# Side-chain replacements in a minibinder against a Bacteroidota aldose epimerase

The target was an aldose epimerase from Bacteroidota, a type of enzyme that interconverts the anomeric forms of sugars.

Target sequence: MIYLENTELKIAIAEKGAELQQVFNKETQLDYLWSGDPVFWGKKSPVLFPIVGTLKNNQFSHNGETYSLSRHGFARDKNFKLTESSPNRVCLTLDADAETLAQYPFLFRFSIVYEINKNKLSCSYQITNIDVKPLYFSVGAHPAFKVPLEDHYPFNNYYLEFDQSELAGRWPITAEGLIDENPVPFFQSNNRINLSKELFYGDALVFKQLDSSSIRLCNDQSQHGFTFSWAEFPYMGIWSAKDASFVCLEPWCGIADSVNATGELREKEGMMLLTPGQNTHRTWTIELY

Its site consisted mostly of loops. One ran from D37 to K43 and included the hydrophobic stretch P38, V39 and F40. A more polar region held R71, H72, R76, H142 and D203, along with the aromatic W239.

The starting binder had 63 residues: VEIEFENRDALINFLARYLKVHGYPQYGNTVPEIERLLSGYSDEELEELLAEIKAVIDVFNDR

The two are predicted to dock like this:
Amino acid sequence: MIYLENTELKIAIAEKGAELQQVFNKETQLDYLWSGDPVFWGKKSPVLFPIVGTLKNNQFSHNGETYSLSRHGFARDKNFKLTESSPNRVCLTLDADAETLAQYPFLFRFSIVYEINKNKLSCSYQITNIDVKPLYFSVGAHPAFKVPLEDHYPFNNYYLEFDQSELAGRWPITAEGLIDENPVPFFQSNNRINLSKELFYGDALVFKQLDSSSIRLCNDQSQHGFTFSWAEFPYMGIWSAKDASFVCLEPWCGIADSVNATGELREKEGMMLLTPGQNTHRTWTIELY
Amino acid sequence: VEIEFENRDALINFLARYLKVHGYPQYGNTVPEIERLLSGYSDEELEELLAEIKAVIDVFNDR
Repeated sequence: MIYLENTELKIAIAEKGAELQQVFNKETQLDYLWSGDPVFWGKKSPVLFPIVGTLKNNQFSHNGETYSLSRHGFARDKNFKLTESSPNRVCLTLDADAETLAQYPFLFRFSIVYEINKNKLSCSYQITNIDVKPLYFSVGAHPAFKVPLEDHYPFNNYYLEFDQSELAGRWPITAEGLIDENPVPFFQSNNRINLSKELFYGDALVFKQLDSSSIRLCNDQSQHGFTFSWAEFPYMGIWSAKDASFVCLEPWCGIADSVNATGELREKEGMMLLTPGQNTHRTWTIELY
Repeated sequence: VEIEFENRDALINFLARYLKVHGYPQYGNTVPEIERLLSGYSDEELEELLAEIKAVIDVFNDR
């Protein structure tokens, strides 16, 4: 277990999957992260790499070879190595090895940087192609935030407030975890989702091309909440397990296979491309009040 | 998934909450009803039920 702490925040991170385990604000005396109660869902903030969501038949093809890769990829199940540490910042790194190459034939370096400053936590995903060929990947976040933040309020006292009015439809998910062909109406020039348990009974809310880059968790009877911000994540998932006391806010650079997916990795919607030696990064931030 | 229980009552409470949330009405419709049923189980029966449930939990943890 790796700890970050300043005067305002206490953060815990597991080496397995570089997964956030605790996000505590000392000023508010609140836990912001889901408890991981296995009755509902035993994870708290899994990291999604080298794919987001489900592949059709749990497989992809690349250059005439077929590889098996399960939902959300393997990074969440691997032990990361702590490669940098300071009072307010840690870097955890996963390098390709024989096990990853058997499922995903690319030499990569994947680093996750957690940093705290006052009441803000940031998470940066850093991907480097150390192969001699182009690398195709997705990366995504899956943090589960506790709702209600204060246990005496009901779940439905809370709402998500987007920074702009939205027109996006939602993309339904099949029983196999694939993205359906067509969106259905959801936003109608509004900027709020009122939270209810029923919102998630059918599956996650999946959005493409949101205009917003931040979401607030709000309760009109409380001054406590958060602002969650992301940059350069084309997709957003919003999810909870049935009747669970959390909401996941999931910015993705990638998306599950559609029902029409061919299985070819280079043709997959939402894949990112790195040429040999190229790197990239993506960051989300949460301000906890 | 590795799940540790402080005692038999904690295991029964976990199983009862799980069975209620995931829609196993043959065990009962409330956590107290299900706990009363499971209190009559042997330790072996509780562990067998836990093993079956852990397989389903692993599927949910894929989310």

All structures and binding effects described here were predicted by computation, not measured. Each design was made from the best so far, called the current lead, and compared with it.

## 1. F14L

The replacement F14L scored below the starting binder. F14, in the binder's first helix, had rested on target P38 and V39, whereas the leucine version could not be placed reliably. Leucine probably covered this patch less well than a flat ring, so F14 stayed.

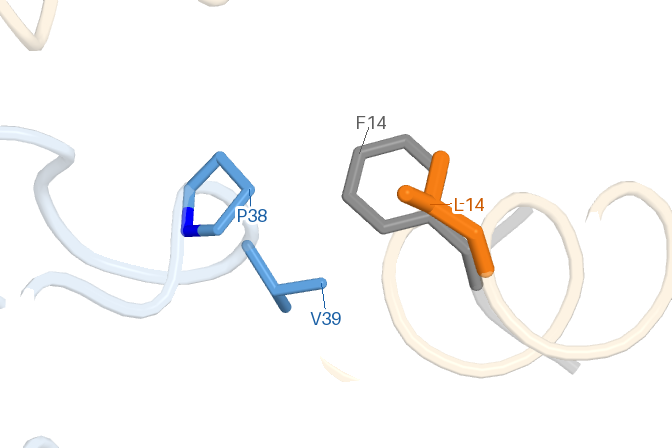
F14L beside target P38 and V39, with the old side chain in gray, the new one in orange and target residues in blue. Dashes in these pictures mark polar contacts in a single prediction; some don't hold up in repeat predictions, and the text doesn't count them.

## 2. Y18F

Y18F was predicted to stabilize the complex and became the current lead. Either ring at this helix 1 position only grazed target V39, so local contacts did not explain why removing the hydroxyl helped. Farther away, binder N61 gained a backbone hydrogen bond to target K43, and binder R63 exchanged its backbone bonds to target H72 and H142 for one to W41.

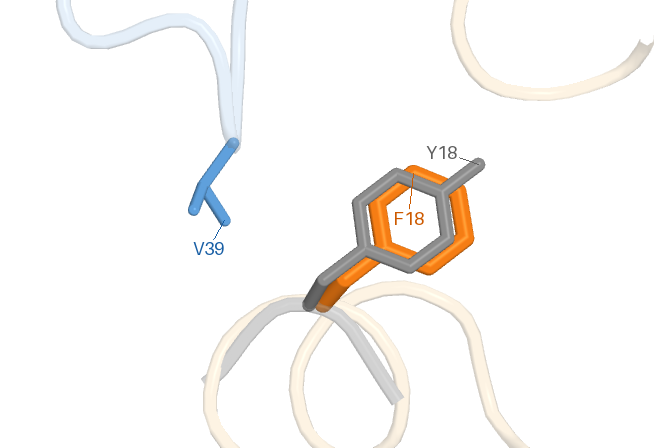
Y18F next to target V39.

## 3. F14Y

With F14Y, the design scored below the current lead. Tyrosine lay against target P38 and V39 just as phenylalanine had. Its hydroxyl may have been costly to accommodate in nonpolar surroundings.

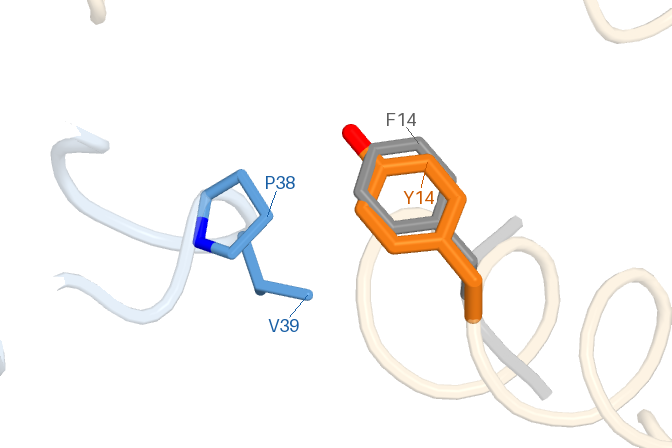
F14Y with target P38 and V39.

## 4. F14M, H22T and R63K

Together, F14M, H22T and R63K were predicted to destabilize the complex greatly. In the current lead, binder F14 covered target P38 and V39, and binder H22 hydrogen-bonded to the V39 backbone. The binder's terminal R63 lay against target R71 and W239, bonded to W41 and formed a salt bridge with D203. No dependable binding arrangement emerged for the variant, and the loss could not be assigned to one replacement.

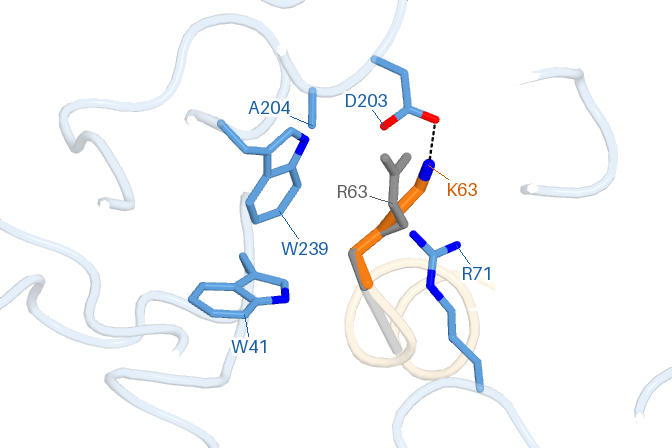
R63K among target W41, R71, D203, A204 and W239.

## 5. F60M

F60M scored far above the current lead and was carried forward. In helix 3, phenylalanine had only brushed target F40 and W41, but methionine settled against F40. Its flexible chain probably fitted where a rigid ring could not. Binder I57 also came to rest on target P38, and binder R63 regained its backbone bond to target H142, while the backbone bonds to target K43 and W41 disappeared.

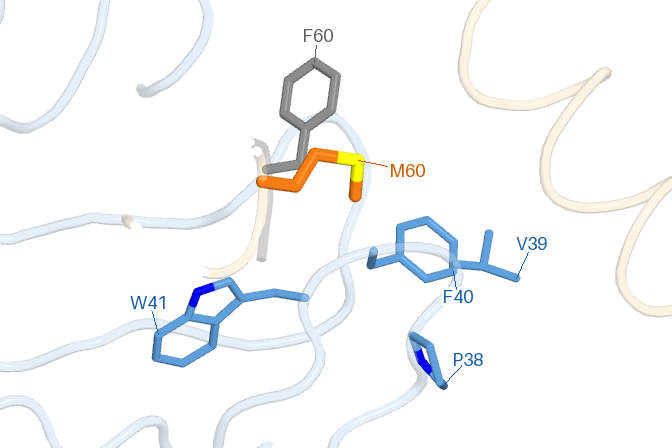
F60M alongside target P38, V39, F40 and W41.

## 6. F14Y, R17I and V21G

A large destabilization was predicted for F14Y, R17I and V21G. Before these helix 1 changes, binder R17 had formed a salt bridge with target D37, and binder V21 had contacted target V39 and F40. Afterward, the binder's placement was uncertain. Isoleucine lacks the charge, glycine offers no side chain and tends to weaken helices, and F14Y had already been unfavorable alone, so all three may have contributed.

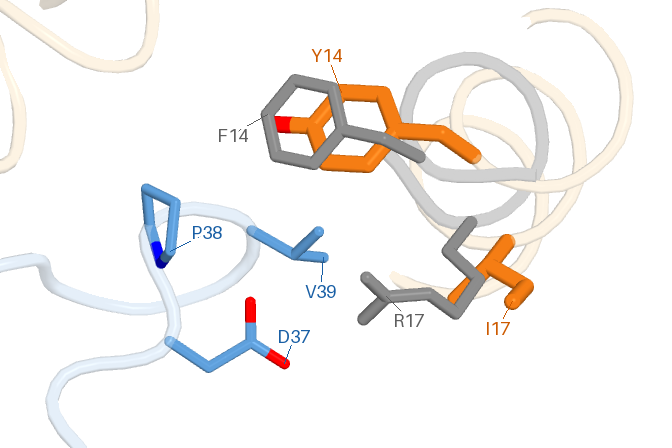
F14Y and R17I near target D37, P38 and V39.

## 7. F14V and R17N

The pair F14V and R17N scored far below the current lead. Binder F14 and R17 had jointly spanned target D37 through V39, and their successors gave no trustworthy model of the complex. Lost ring packing and lost charge pairing were both plausible causes, which this design could not separate.

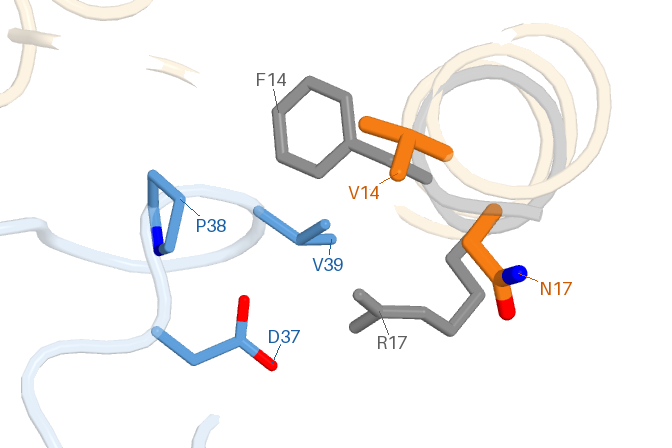
F14V and R17N shown with target D37, P38 and V39.

## 8. I3L

I3L scored about level with the current lead and was not adopted. Both isomers reached target P38 from a loop near the binder's N terminus, suggesting that this hydrophobic contact tolerated either branching pattern.

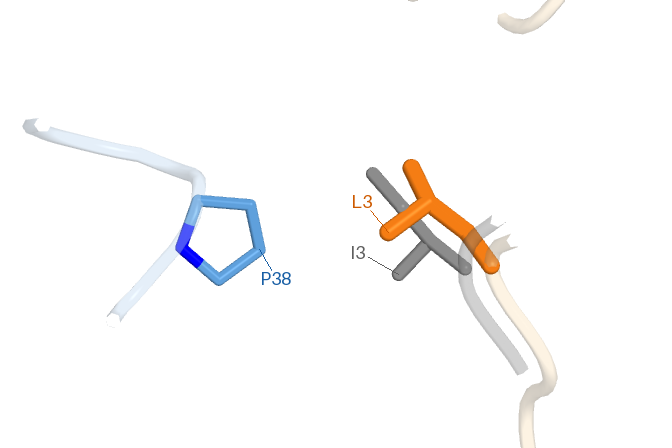
I3L beside target P38.

## 9. D62W and R63K

Combining D62W with R63K was predicted to destabilize the complex. At the end of helix 3, D62 had held target R76 through a salt bridge and a backbone hydrogen bond. Tryptophan lost both and made a backbone bond to target R71 instead. Binder K63 preserved most of arginine's contacts, including the salt bridge to target D203, but no longer packed against R71. Either replacement could have been responsible.

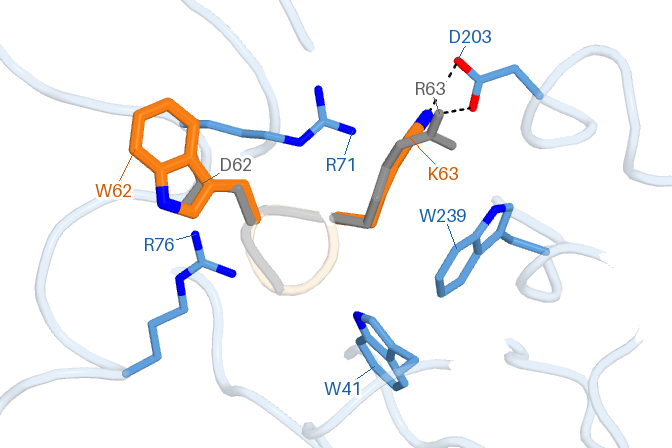
D62W and R63K amid target W41, R71, R76, D203 and W239.

## 10. F18R, I57L and D62K

The design carrying F18R, I57L and D62K scored far below the current lead. There, binder F18 leaned on target V39, binder I57 met target P38, and binder D62 paired with target R76. The variant had no reliable docked position. A charge beside the hydrophobic loop and a positive lysine facing R76 were likely liabilities, though neither was tested alone.

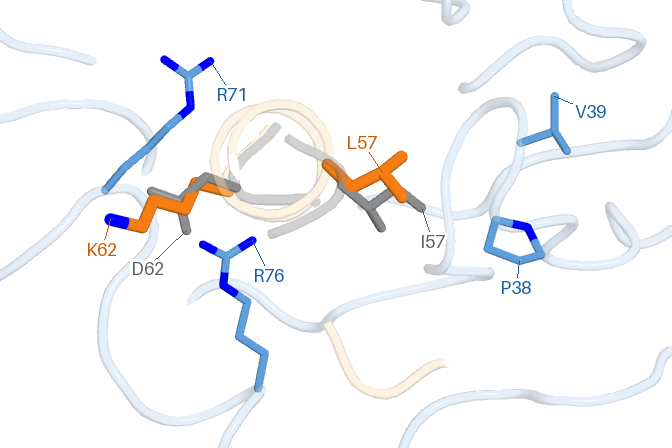
I57L and D62K with target P38, V39, R71 and R76.

## 11. V21L

Predicted stability was essentially unchanged by V21L. Leucine kept valine's contacts with target V39 and F40, reached D243 and added a backbone hydrogen bond to K242. A wider footprint thus brought no clear benefit, and the current lead kept valine.

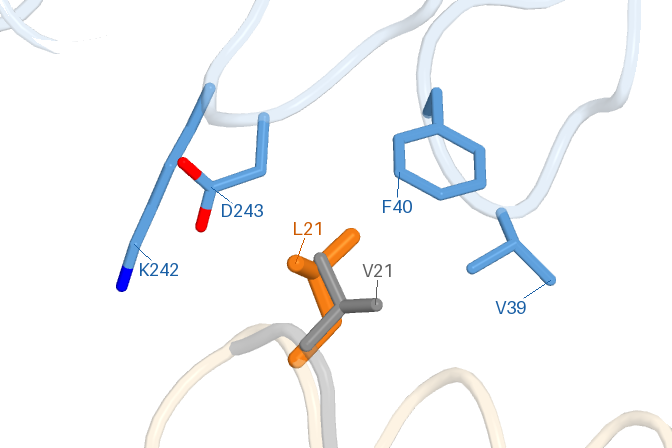
V21L near target V39, F40, K242 and D243.

## 12. I3L and N13Y

I3L and N13Y together scored above the current lead, and both were retained. Binder L3 touched target P38 as isoleucine had, while position 13, in helix 1, made no persistent target contact before or after. Because I3L alone had been neutral, the gain probably came from N13Y or from the combination. The contacts did not reveal how.

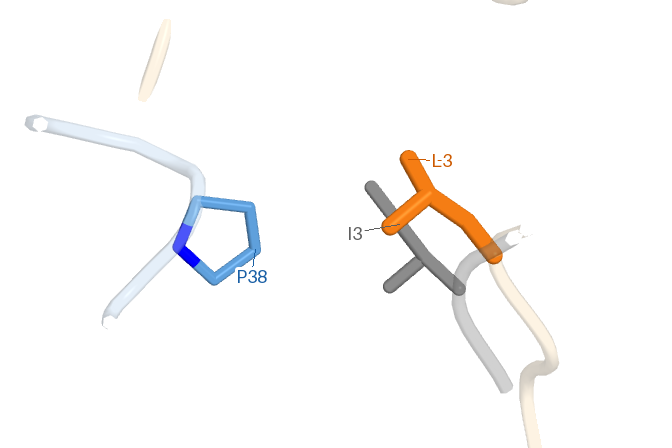
I3L shown with target P38.

## 13. F14W

F14W was predicted to destabilize the complex severely. Tryptophan still contacted target P38 and V39, so no missing partner accounted for the drop. Since leucine and tyrosine had also fared worse, the position appeared to need phenylalanine's particular size, shape and nonpolar character.

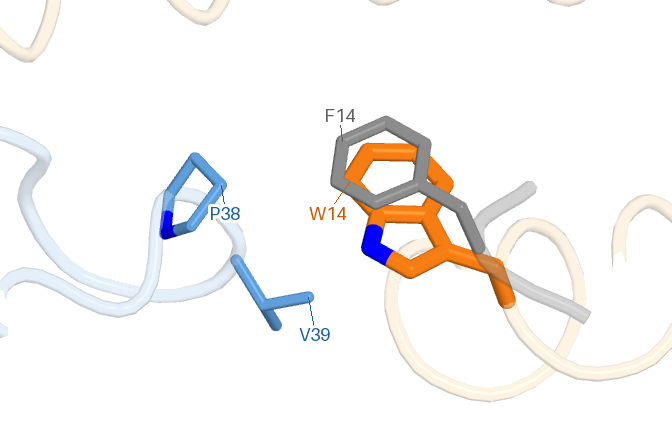
F14W next to target P38 and V39.

## 14. H22N, K54E and A55E

The combination of H22N, K54E and A55E was predicted to stabilize the complex and took over as the current lead. Asparagine maintained histidine's hydrogen bond to the target V39 backbone, and binder N61 gained packing against target G42. Positions 54 and 55, in helix 3, had no lasting target contact in either version. The glutamates made the binder more negative, which may have mattered, but no replacement could be credited individually.

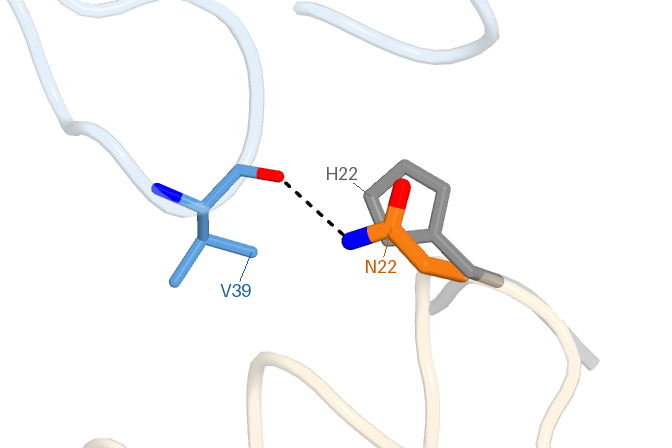
H22N beside target V39.

## 15. L3V, R17M and N61D

With L3V, R17M and N61D, the design scored below the current lead. The shorter binder V3 scarcely reached target P38, and binder M17 kept its contact with target V39 but lost the salt bridge to D37. Binder D61 preserved asparagine's contacts with target G42 and K43, although neighboring D62 lost its backbone bond to target R76. Any of these losses might have contributed.

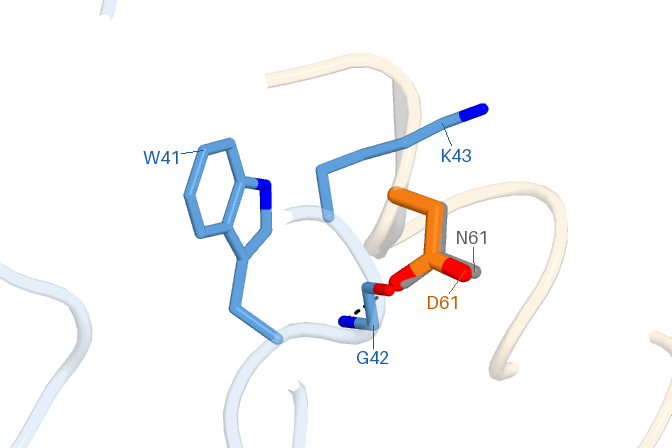
N61D with target W41, G42 and K43.

## What the predictions favored

Design 14 was the best overall and scored far above the start. It carried I3L, N13Y, Y18F, H22N, K54E, A55E and F60M.

Final sequence: VELEFENRDALIYFLARFLKVNGYPQYGNTVPEIERLLSGYSDEELEELLAEIEEVIDVMNDR

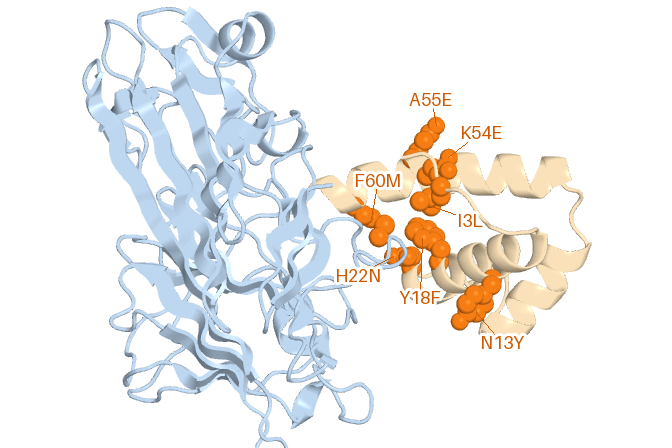
The whole final complex, with the target in pale blue, the binder in pale orange and side chains that differ from the start as orange spheres.

The predictions favored a closely fitted nonpolar surface over target P38, V39 and F40. On the binder, that meant phenylalanine at 14 and 18, flexible methionine at 60, isoleucine or leucine at 3, and valine or leucine at 21, supported by I57.

Around that patch, the best designs kept complementary charges: binder R17 with target D37, binder D62 with target R76, and binder R63 with target D203. Histidine or asparagine at binder position 22, and asparagine at 61, supplied hydrogen bonds to the target backbone.

The predictions argued most directly against leucine, tyrosine or tryptophan at binder position 14. Designs that removed the salt bridges at 17 or 62, put a charge at 18 or placed glycine at 21 were also disfavored, although that evidence came only from combined replacements.